# A helical minibinder against a Rhizobium Death-on-curing protein

The starting design was an 83-residue minibinder that laid two helices against a helical surface of its target, a Death-on-curing family protein from Rhizobium. All structures and binding changes described here were predicted by computation, not observed.

Target sequence: MSKDPRWVTAEQVIALNEVIVQSTGEKHFVRDEASLDGALNRPLSYYQYEGVSEVHFLAAYLILAIGKAHAFEQGNKRTAWAAGRLFIHNNGYFLEISEGSQSFVATMVEHLMIDENTVDVLIAWLGDHIHAA

Starting binder: MSSEEREEEEELSEELRREIREMLKELRENFMERARKIFGKLGGLDPEDFYTFYQIAYETQKEFIAGALEPALRALREARRRR

This is the structural model for those sequences.
């Protein structure tokens, strides 16, 4: 049996938002903590009830859920992405992103907020860039 | 395109990359100070966890800055070439 995922916590996500937005002079403020809690529960539900166990699938669902929850005043997309990376790291992997691919990250996350079906593209992309640590 | 035009475009690209690196250096310095304060608030985080946390947050910011800046800088280089 594979090991259970090591989930990110609301405290960790809130801390990521604080570091990210304050580094650019933006406002760190949690507008809707309940929405954030709901978002963190989404990938857990996929794991428990849908049988989704691959780290990059769960990370993609986490990114989508946090971004759509809009729990923060500012930095929701960046925080969603960072939380997904932290989840990947917590589970024994890392993302390798070439310098030429860096700008694509923002575009992909922005498109994901517009069309949730783009999550399949994110899953495939993460699968191509994830590596065991 | 003449060899002179290719050399000029390459020089401009180098200048723009240098400017981006300088902006990121300043951001990194401010980011480290803020991250230290937040790490203290989280209390009990392992130093390795702090380093990982910092690296993830910084790399995220770099990626999103690149997404915002590269297209704009590319468009400016194209406009200069047409003059």
């Amino acid at each position: 049996m594979s090991k259970d995922p090591r989930w990110v916590t609301a405290e960790q996500v809130i801390a990521l938002n604080e570091v990210i937005v304050q580094s650019t002079g933006e406002k760190h403020f949690v507008r809707d903590e309940a929405s954030l809690d709901g978002a963190l529960n989404r990938p857990l539900s996929y794991y428990q009830y849908e049988g989704v166990s691959e780290v990059h699938f769960l990370a993609a669902y986490l990114i989508l859920a946090i971004g759509k929850a809009h729990a923060f005043e500012q930095g929701n997309k960046r925080t969603a992405w960072a939380a997904g990376r932290l989840f990947i790291h917590n589970n024994g992997y890392f993302l390798e992103i070439s310098e030429g691919s860096q700008s694509f990250v923002a575009t992909m996350v922005e498109h994901l907020m517009i069309d949730e079906n783009t999550v399949d593209v994110l899953i495939a992309w993460l699968g191509d860039h994830i590596h065991a640590a | 395109m003449s060899s002179e035009e290719r050399e000029e475009e390459e020089e401009l690209s180098e200048e723009l990359r240098r400017e981006i690196r300088e902006m990121l250096k300043e951001l990194r310095e401010n980011f480290m100070e803020r991250a230290r304060k937040i790490f203290g608030k989280l209390g009990g985080l392992d130093p390795e966890d702090f380093y990982t946390f910092y690296q993830i947050a910084y790399e995220t910011q770099k990626e999103f800055i690149a997404g915002a800046l590269e297209p704009a800088l590319r468009a400016l280089r194209e406009a200069r070439r047409r003059r």

On binder helix 1, Phe31, Arg34, Ile38 and Leu42 covered the target from Ala15 to Ser23, and Lys41 formed a salt bridge with target Glu18. From helix 2, Phe53 and Ala57 met the same stretch, while Ile56, Thr60, Glu63 and Phe64 lay across the target surface around Arg78, Trp81, Arg85 and Val105. Each candidate was built from the best design so far, called the parent, and compared with it.

## The surface around target Trp81 and Gln102

Once the binder acquired Lys62Tyr + Gly67His, the complex was predicted to be less stable. In the parent, Lys62 had only grazed target Gln102, and Gly67 target Ser103 and Ala106. Aromatic rings may have been awkward at this edge, but the candidate could not be placed reliably, and such light contacts did not explain the loss.

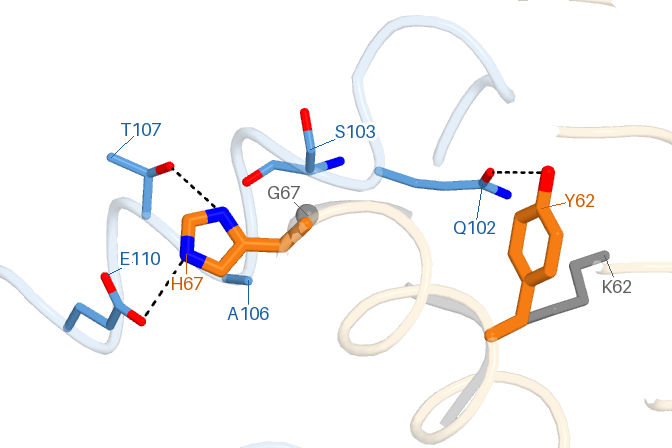
Lys62Tyr + Gly67His near target Gln102, Ser103 and Ala106, with old side chains gray, new ones orange and target residues blue. Dashes in these pictures mark polar contacts in a single prediction; a bond that most other predictions lack is treated as absent in the text.

The Lys41Glu + Glu63Lys candidate was predicted to be a far worse binder than the parent. Binder Lys41 had paired with target Glu18, while binder Glu63 had paired with target Arg85 and hydrogen-bonded to Trp81. No dependable structure emerged, but both reversals would be expected to turn attraction into repulsion.

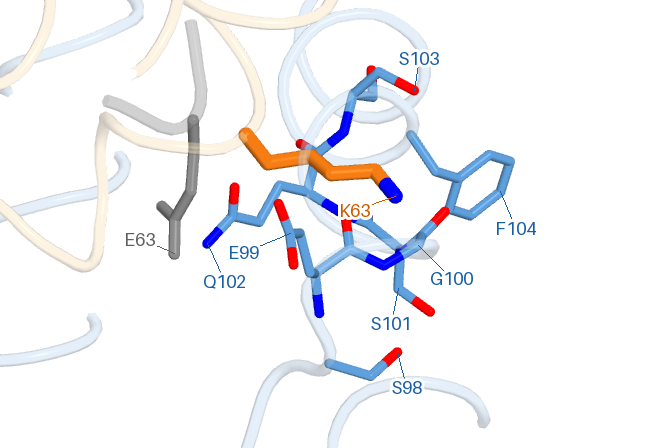
Glu63Lys, laid onto the parent's pose, with target Glu99, Gln102 and Ser103.

With Ala35Val + Glu63Asp applied, predicted binding was reduced. The binding mode was uncertain. Aspartate kept the charge but, being one carbon shorter, may have fallen short of target Arg85 and Trp81. Valine also added branching where binder Ala35 had brushed target Val19.

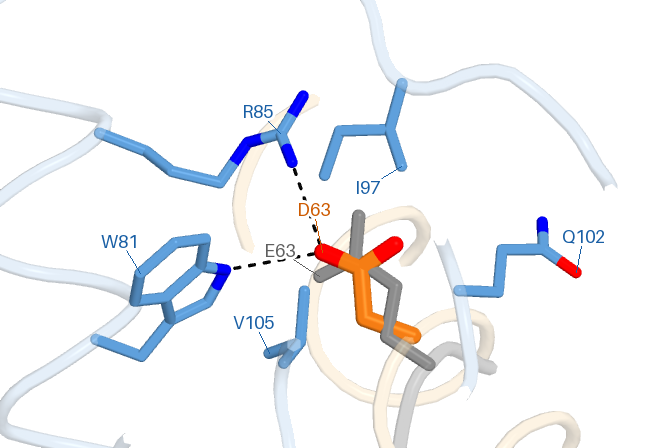
Glu63Asp with target Trp81, Arg85, Gln102 and Val105.

Modelling of Glu63Lys + Phe64Leu pointed to a large downgrade. The ring of binder Phe64 had spanned target Lys77, Arg78, Trp81, Val105, Ala106 and Val109. Leucine would probably cover less of that surface, and lysine again brought positive charge toward target Arg85, although no trustworthy pose was available to confirm either effect.

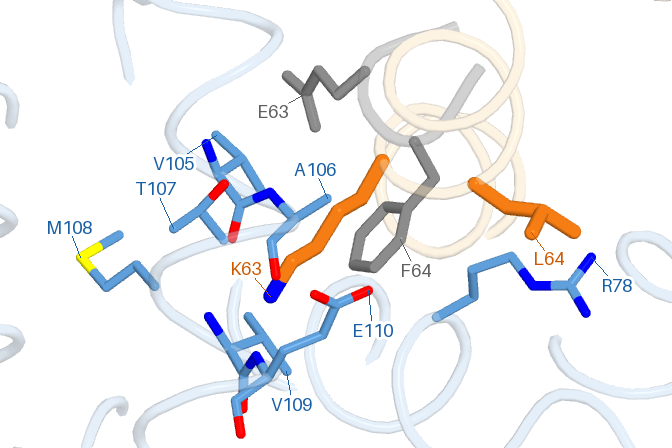
Glu63Lys + Phe64Leu, laid onto the parent's pose, with target Arg78, Val105, Ala106 and Val109.

## The middle of binder helix 2

When Thr52His + Gln61Thr was introduced, the binder was expected to bind about equally well. His52 kept the threonine's packing against target His89 and added a hydrogen bond to it. Thr61 only skimmed target Ile20 and Thr24, giving up the glutamine's hydrogen bonds to Arg78 and the Ile20 backbone. Gain and loss may have cancelled, and the parent was retained.

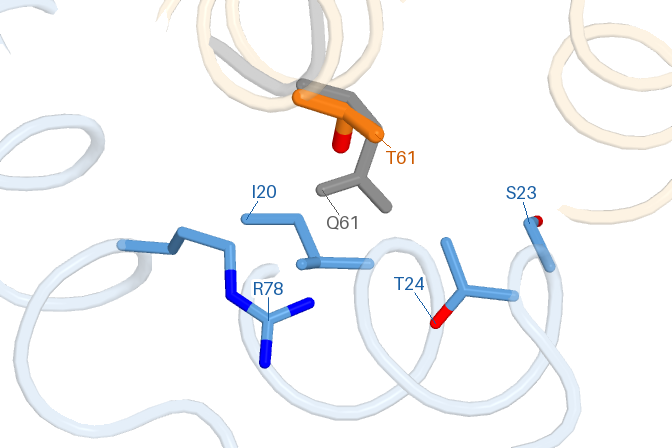
Gln61Thr with target Ile20, Ser23, Thr24 and Arg78.

Given Ala57Gln + Lys62Glu, the modelled complex was much less stable. Binder Ala57 had rested on target Val19, a nonpolar site where a longer, polar glutamine would plausibly fit poorly. The candidate's position was unresolved, and the charge reversal near target Gln102 could also have contributed.

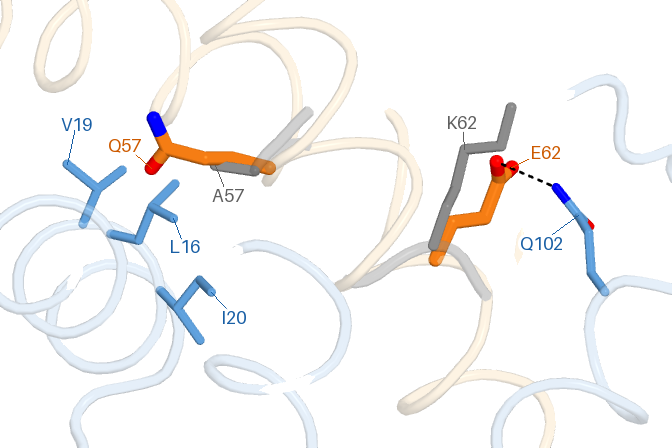
Ala57Gln + Lys62Glu with target Leu16, Val19, Ile20 and Gln102.

Ala35Ile + Gln61Lys gave a worse predicted binder than the parent. Lysine would put a positive charge near target Arg78, to which binder Gln61 had hydrogen-bonded, and isoleucine might crowd target Val19. Both explanations remained tentative without a reliable structure.

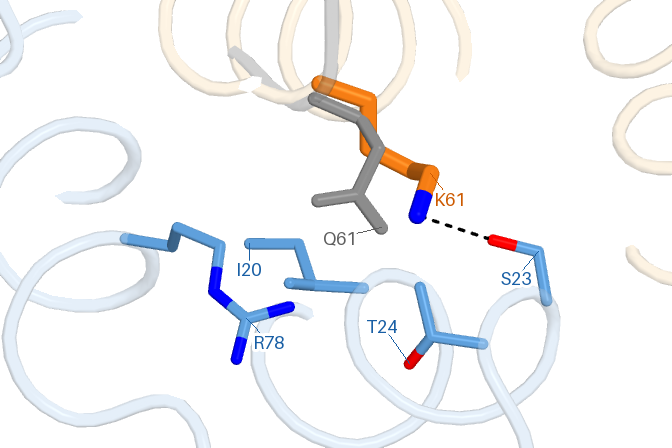
Gln61Lys with target Ile20, Ser23, Thr24 and Arg78.

With Ala57Thr + Gln61Arg in place, computed binding fell sharply. Again no arrangement was convincing. Arginine probably faced the same repulsion from target Arg78 as lysine had, while threonine set a branched, polar group where alanine had met target Val19.

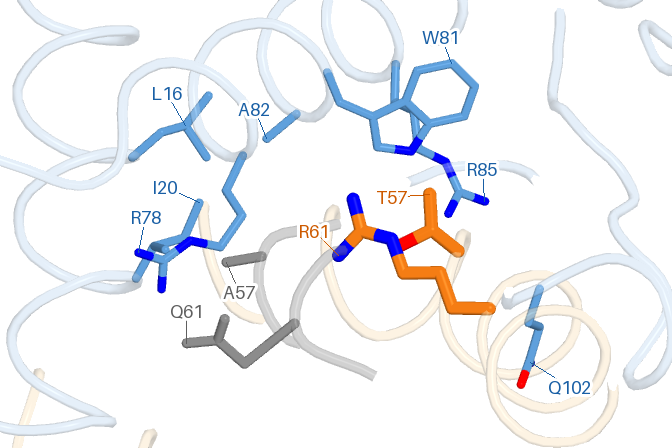
Ala57Thr + Gln61Arg, laid onto the parent's pose, with target Leu16, Ile20 and Arg78.

In the model, Phe53Pro + Phe64Gly looked like a severe downgrade. The pair removed one ring from target Ala15, Leu16 and Val19 and another from the surface around Arg78 and Val109. Proline and glycine also tend to destabilize helices, so the failure to find a clear pose may have reflected damage to the binder itself.

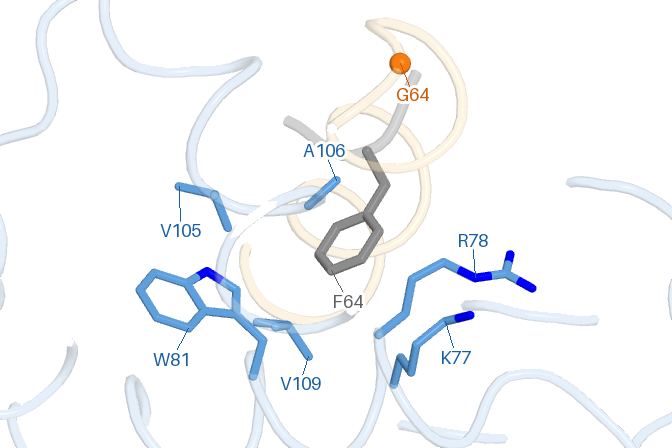
Phe64Gly, laid onto the parent's pose, with target Lys77, Arg78, Trp81 and Val109.

## Contacts with target residues 15 to 23 and 78 to 85

When Arg34Gln + Glu63Arg was made, the binder was predicted to bind far worse. Binder Arg34 had lain along target Gln22 and Ser23, hydrogen-bonding to the Gln22 backbone. Whether glutamine could substitute was unclear, as the complex was poorly defined, but arginine at position 63 was likely to repel target Arg85.

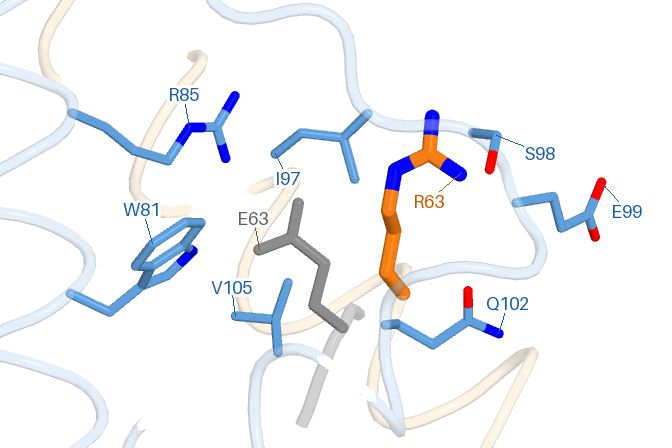
Glu63Arg with target Trp81, Arg85, Gln102 and Val105.

After the binder acquired Thr60Ile + Glu63Lys, the complex was expected to be far less stable. Binder Thr60 had nestled against target Arg78, Trp81 and Ala82, where isoleucine might be too large. However, no secure pose was obtained, and every earlier candidate carrying Lys63 had fared as badly, so little could be concluded about isoleucine.

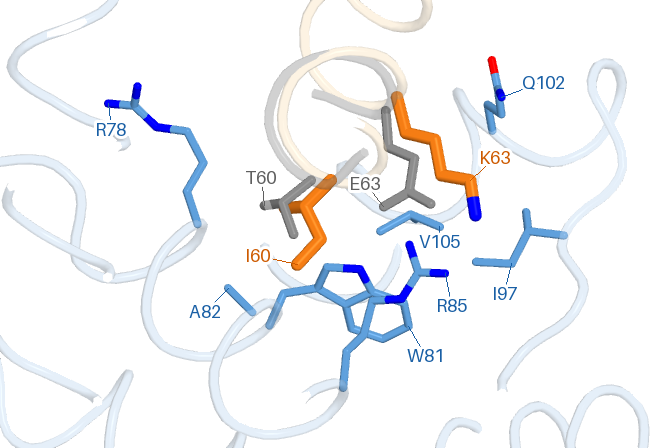
Thr60Ile + Glu63Lys, laid onto the parent's pose, with target Arg78, Trp81, Ala82 and Arg85.

The Arg34Tyr + Glu63Arg candidate was computed to be a much worse binder than the parent. It too lacked a credible placement. Whether glutamine or tyrosine faced target Gln22, the result was similar, which suggested that the shared positive charge near target Arg85 was responsible.

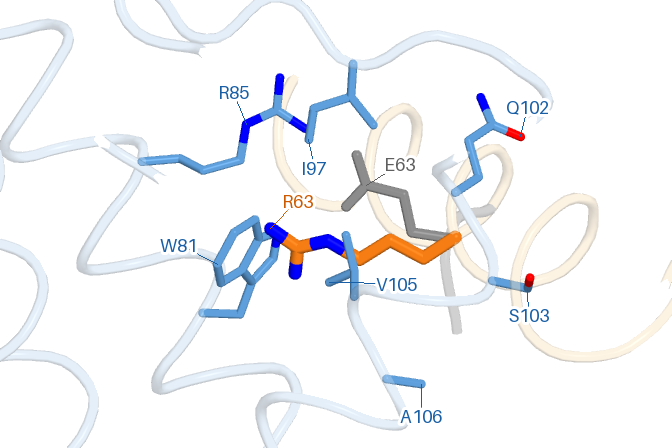
Glu63Arg, laid onto the parent's pose, with target Trp81, Arg85 and Gln102.

With Phe53Asn + Lys62Arg applied, binding was predicted to weaken. The second change was conservative and peripheral. The likelier cause, though the structure was uncertain, was that a small polar amide could not replace a ring on the nonpolar patch of target Ala15, Leu16 and Val19.

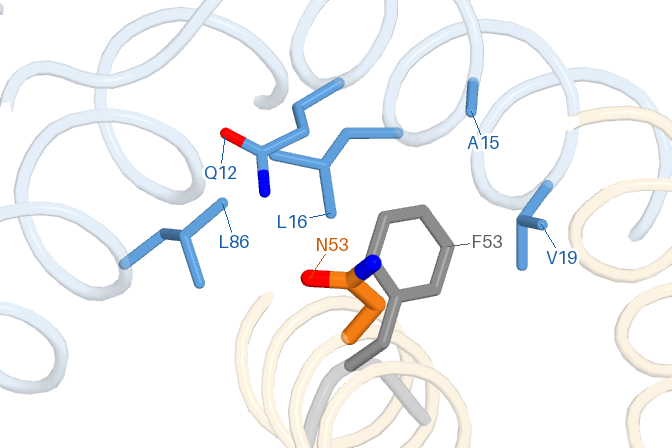
Phe53Asn with target Ala15, Leu16 and Val19.

Assessed computationally, Arg34Leu + Glu63Met looked like an upgrade, and it became the parent. Leu34 gave up the backbone hydrogen bond but stayed against target Gln22 and Ser23 and reached Val19. Met63 lost the glutamate's polar bonds, yet packed against target Trp81, Gln102, Val105 and now Ala106. Binder Glu59 took over the salt bridge to target Arg85, binder Thr60 reached Ile20, and binder Ala66 left Ser103.

Position 63 therefore did not appear to need a negative charge. A long, neutral side chain seemed to suit this largely nonpolar site, although the two changes shared the credit.

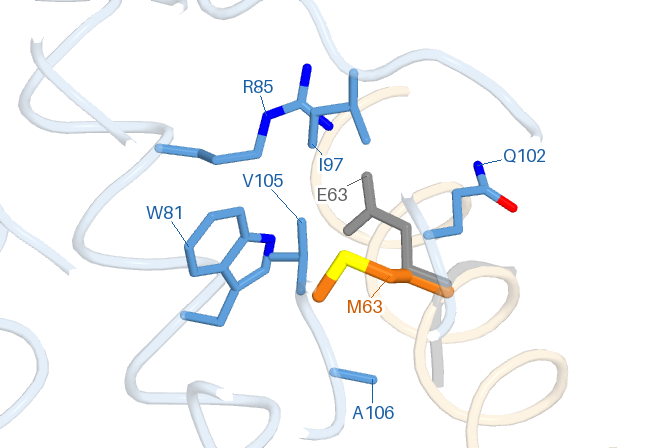
Glu63Met with target Trp81, Arg85, Gln102, Val105 and Ala106.

## The flanks of the interface

When Leu34Ile + Ala57Leu was made, the binder was expected to bind worse than its new parent. Ile34 touched the same target residues as leucine. Leu57 extended from target Val19 to Leu16 and Ile20, while binder Thr60 lost Ile20. Wider contact thus brought no benefit, perhaps because the larger side chain displaced its neighbor, though branching at position 34 could also have mattered.

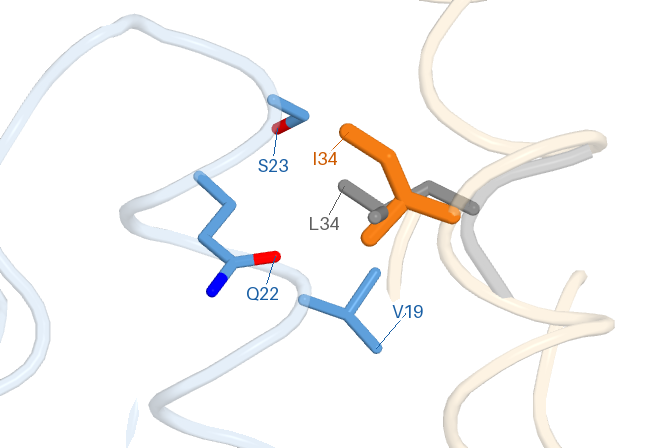
Leu34Ile with target Val19, Gln22 and Ser23.

With the binder carrying Gly67Met + Pro71Arg, the complex was predicted to be more stable, and both changes were kept. Met67 lay on target Ala106 and Thr107, where glycine had offered almost nothing. Arg71 formed a salt bridge with target Glu110, whereas proline had made no lasting contact. Binder Phe64 lost its contact with target Trp81. Flexible methionine may have fitted better than the earlier histidine, and replacing glycine and proline probably also steadied the helix.

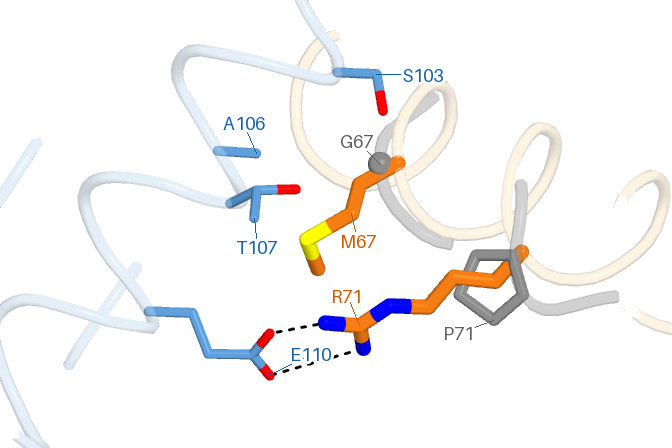
Gly67Met + Pro71Arg with target Ser103, Ala106, Thr107 and Glu110.

The Ile38Lys + Lys62Gly candidate was modelled as a far worse binder than the parent. Lys38 gained a salt bridge to target Glu18 but abandoned the isoleucine's packing on Ala15 and Val19, and binder Leu42 came away from target Glu11 and Ala15. Binder Tyr54 and Ala57 picked up contact with target Val19, evidently without compensating. Gly62 still grazed target Gln102 but may have loosened helix 2. The new ion pair seemed a poor exchange for nonpolar packing.

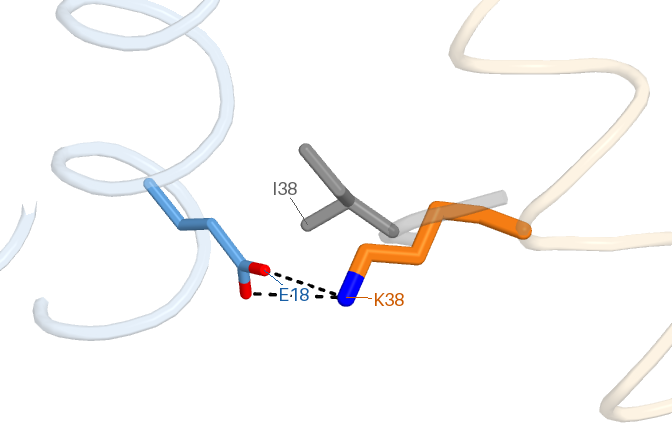
Ile38Lys with target Glu18, the parent binder laid onto the new pose.

With Asn30Lys + Ala35Ser applied, predicted binding was enhanced, and the candidate replaced the parent. Lys30 reached target Ser23, where asparagine had made no consistent contact. Ser35 settled against target Val19, perhaps fitting better than the bulkier valine and isoleucine tried earlier. Binder Phe31 extended to target Thr24, while binder Gln61 lost hydrogen bonds to target Ser23 and the Ile20 backbone. These mixed shifts only partly explained the gain.

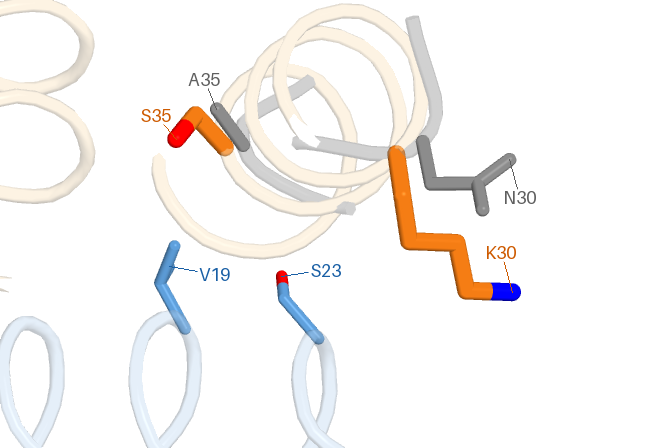
Asn30Lys + Ala35Ser with target Val19 and Ser23.

## The interface as a whole

The best design overall carried Asn30Lys + Arg34Leu + Ala35Ser + Glu63Met + Gly67Met + Pro71Arg. It was predicted to bind far better than the starting design, with a confidently modelled interface.

Final binder: MSSEEREEEEELSEELRREIREMLKELREKFMELSRKIFGKLGGLDPEDFYTFYQIAYETQKMFIAMALERALRALREARRRR

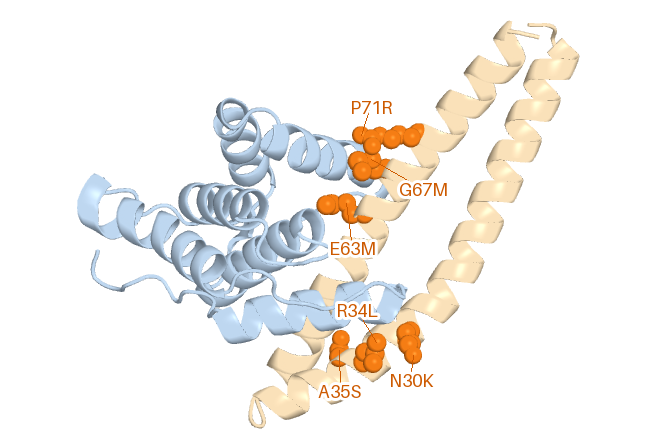
The final complex, with the target pale blue, the binder pale orange and side chains that differ from the start as orange spheres.

Because changes came in pairs, preferences at single positions remained inferences. The predictions favored nonpolar cover for target Ala15, Leu16, Val19 and Ile20, supplied by binder Phe31, Ile38, Leu42 and Phe53, with leucine at position 34 and small side chains at 35 and 57. Across target Arg78 to Val109, they favored Ile56 and Thr60, a ring at 64, and long, neutral methionines at 63 and 67. A neutral polar residue suited position 61.

The favored charges lay around this core, with binder Lys41, Glu59, Lys62 and Arg71 paired with target Glu18, Arg85, Glu99 and Glu110, respectively. The predictions argued against positive charge at binder positions 61 and 63, near the target's arginines, and against added bulk at 35 or 57. They likewise disfavored trading the packing of Ile38, Phe53 or Phe64 for charged, polar or smaller side chains, and placing glycine or proline within the contacting helices.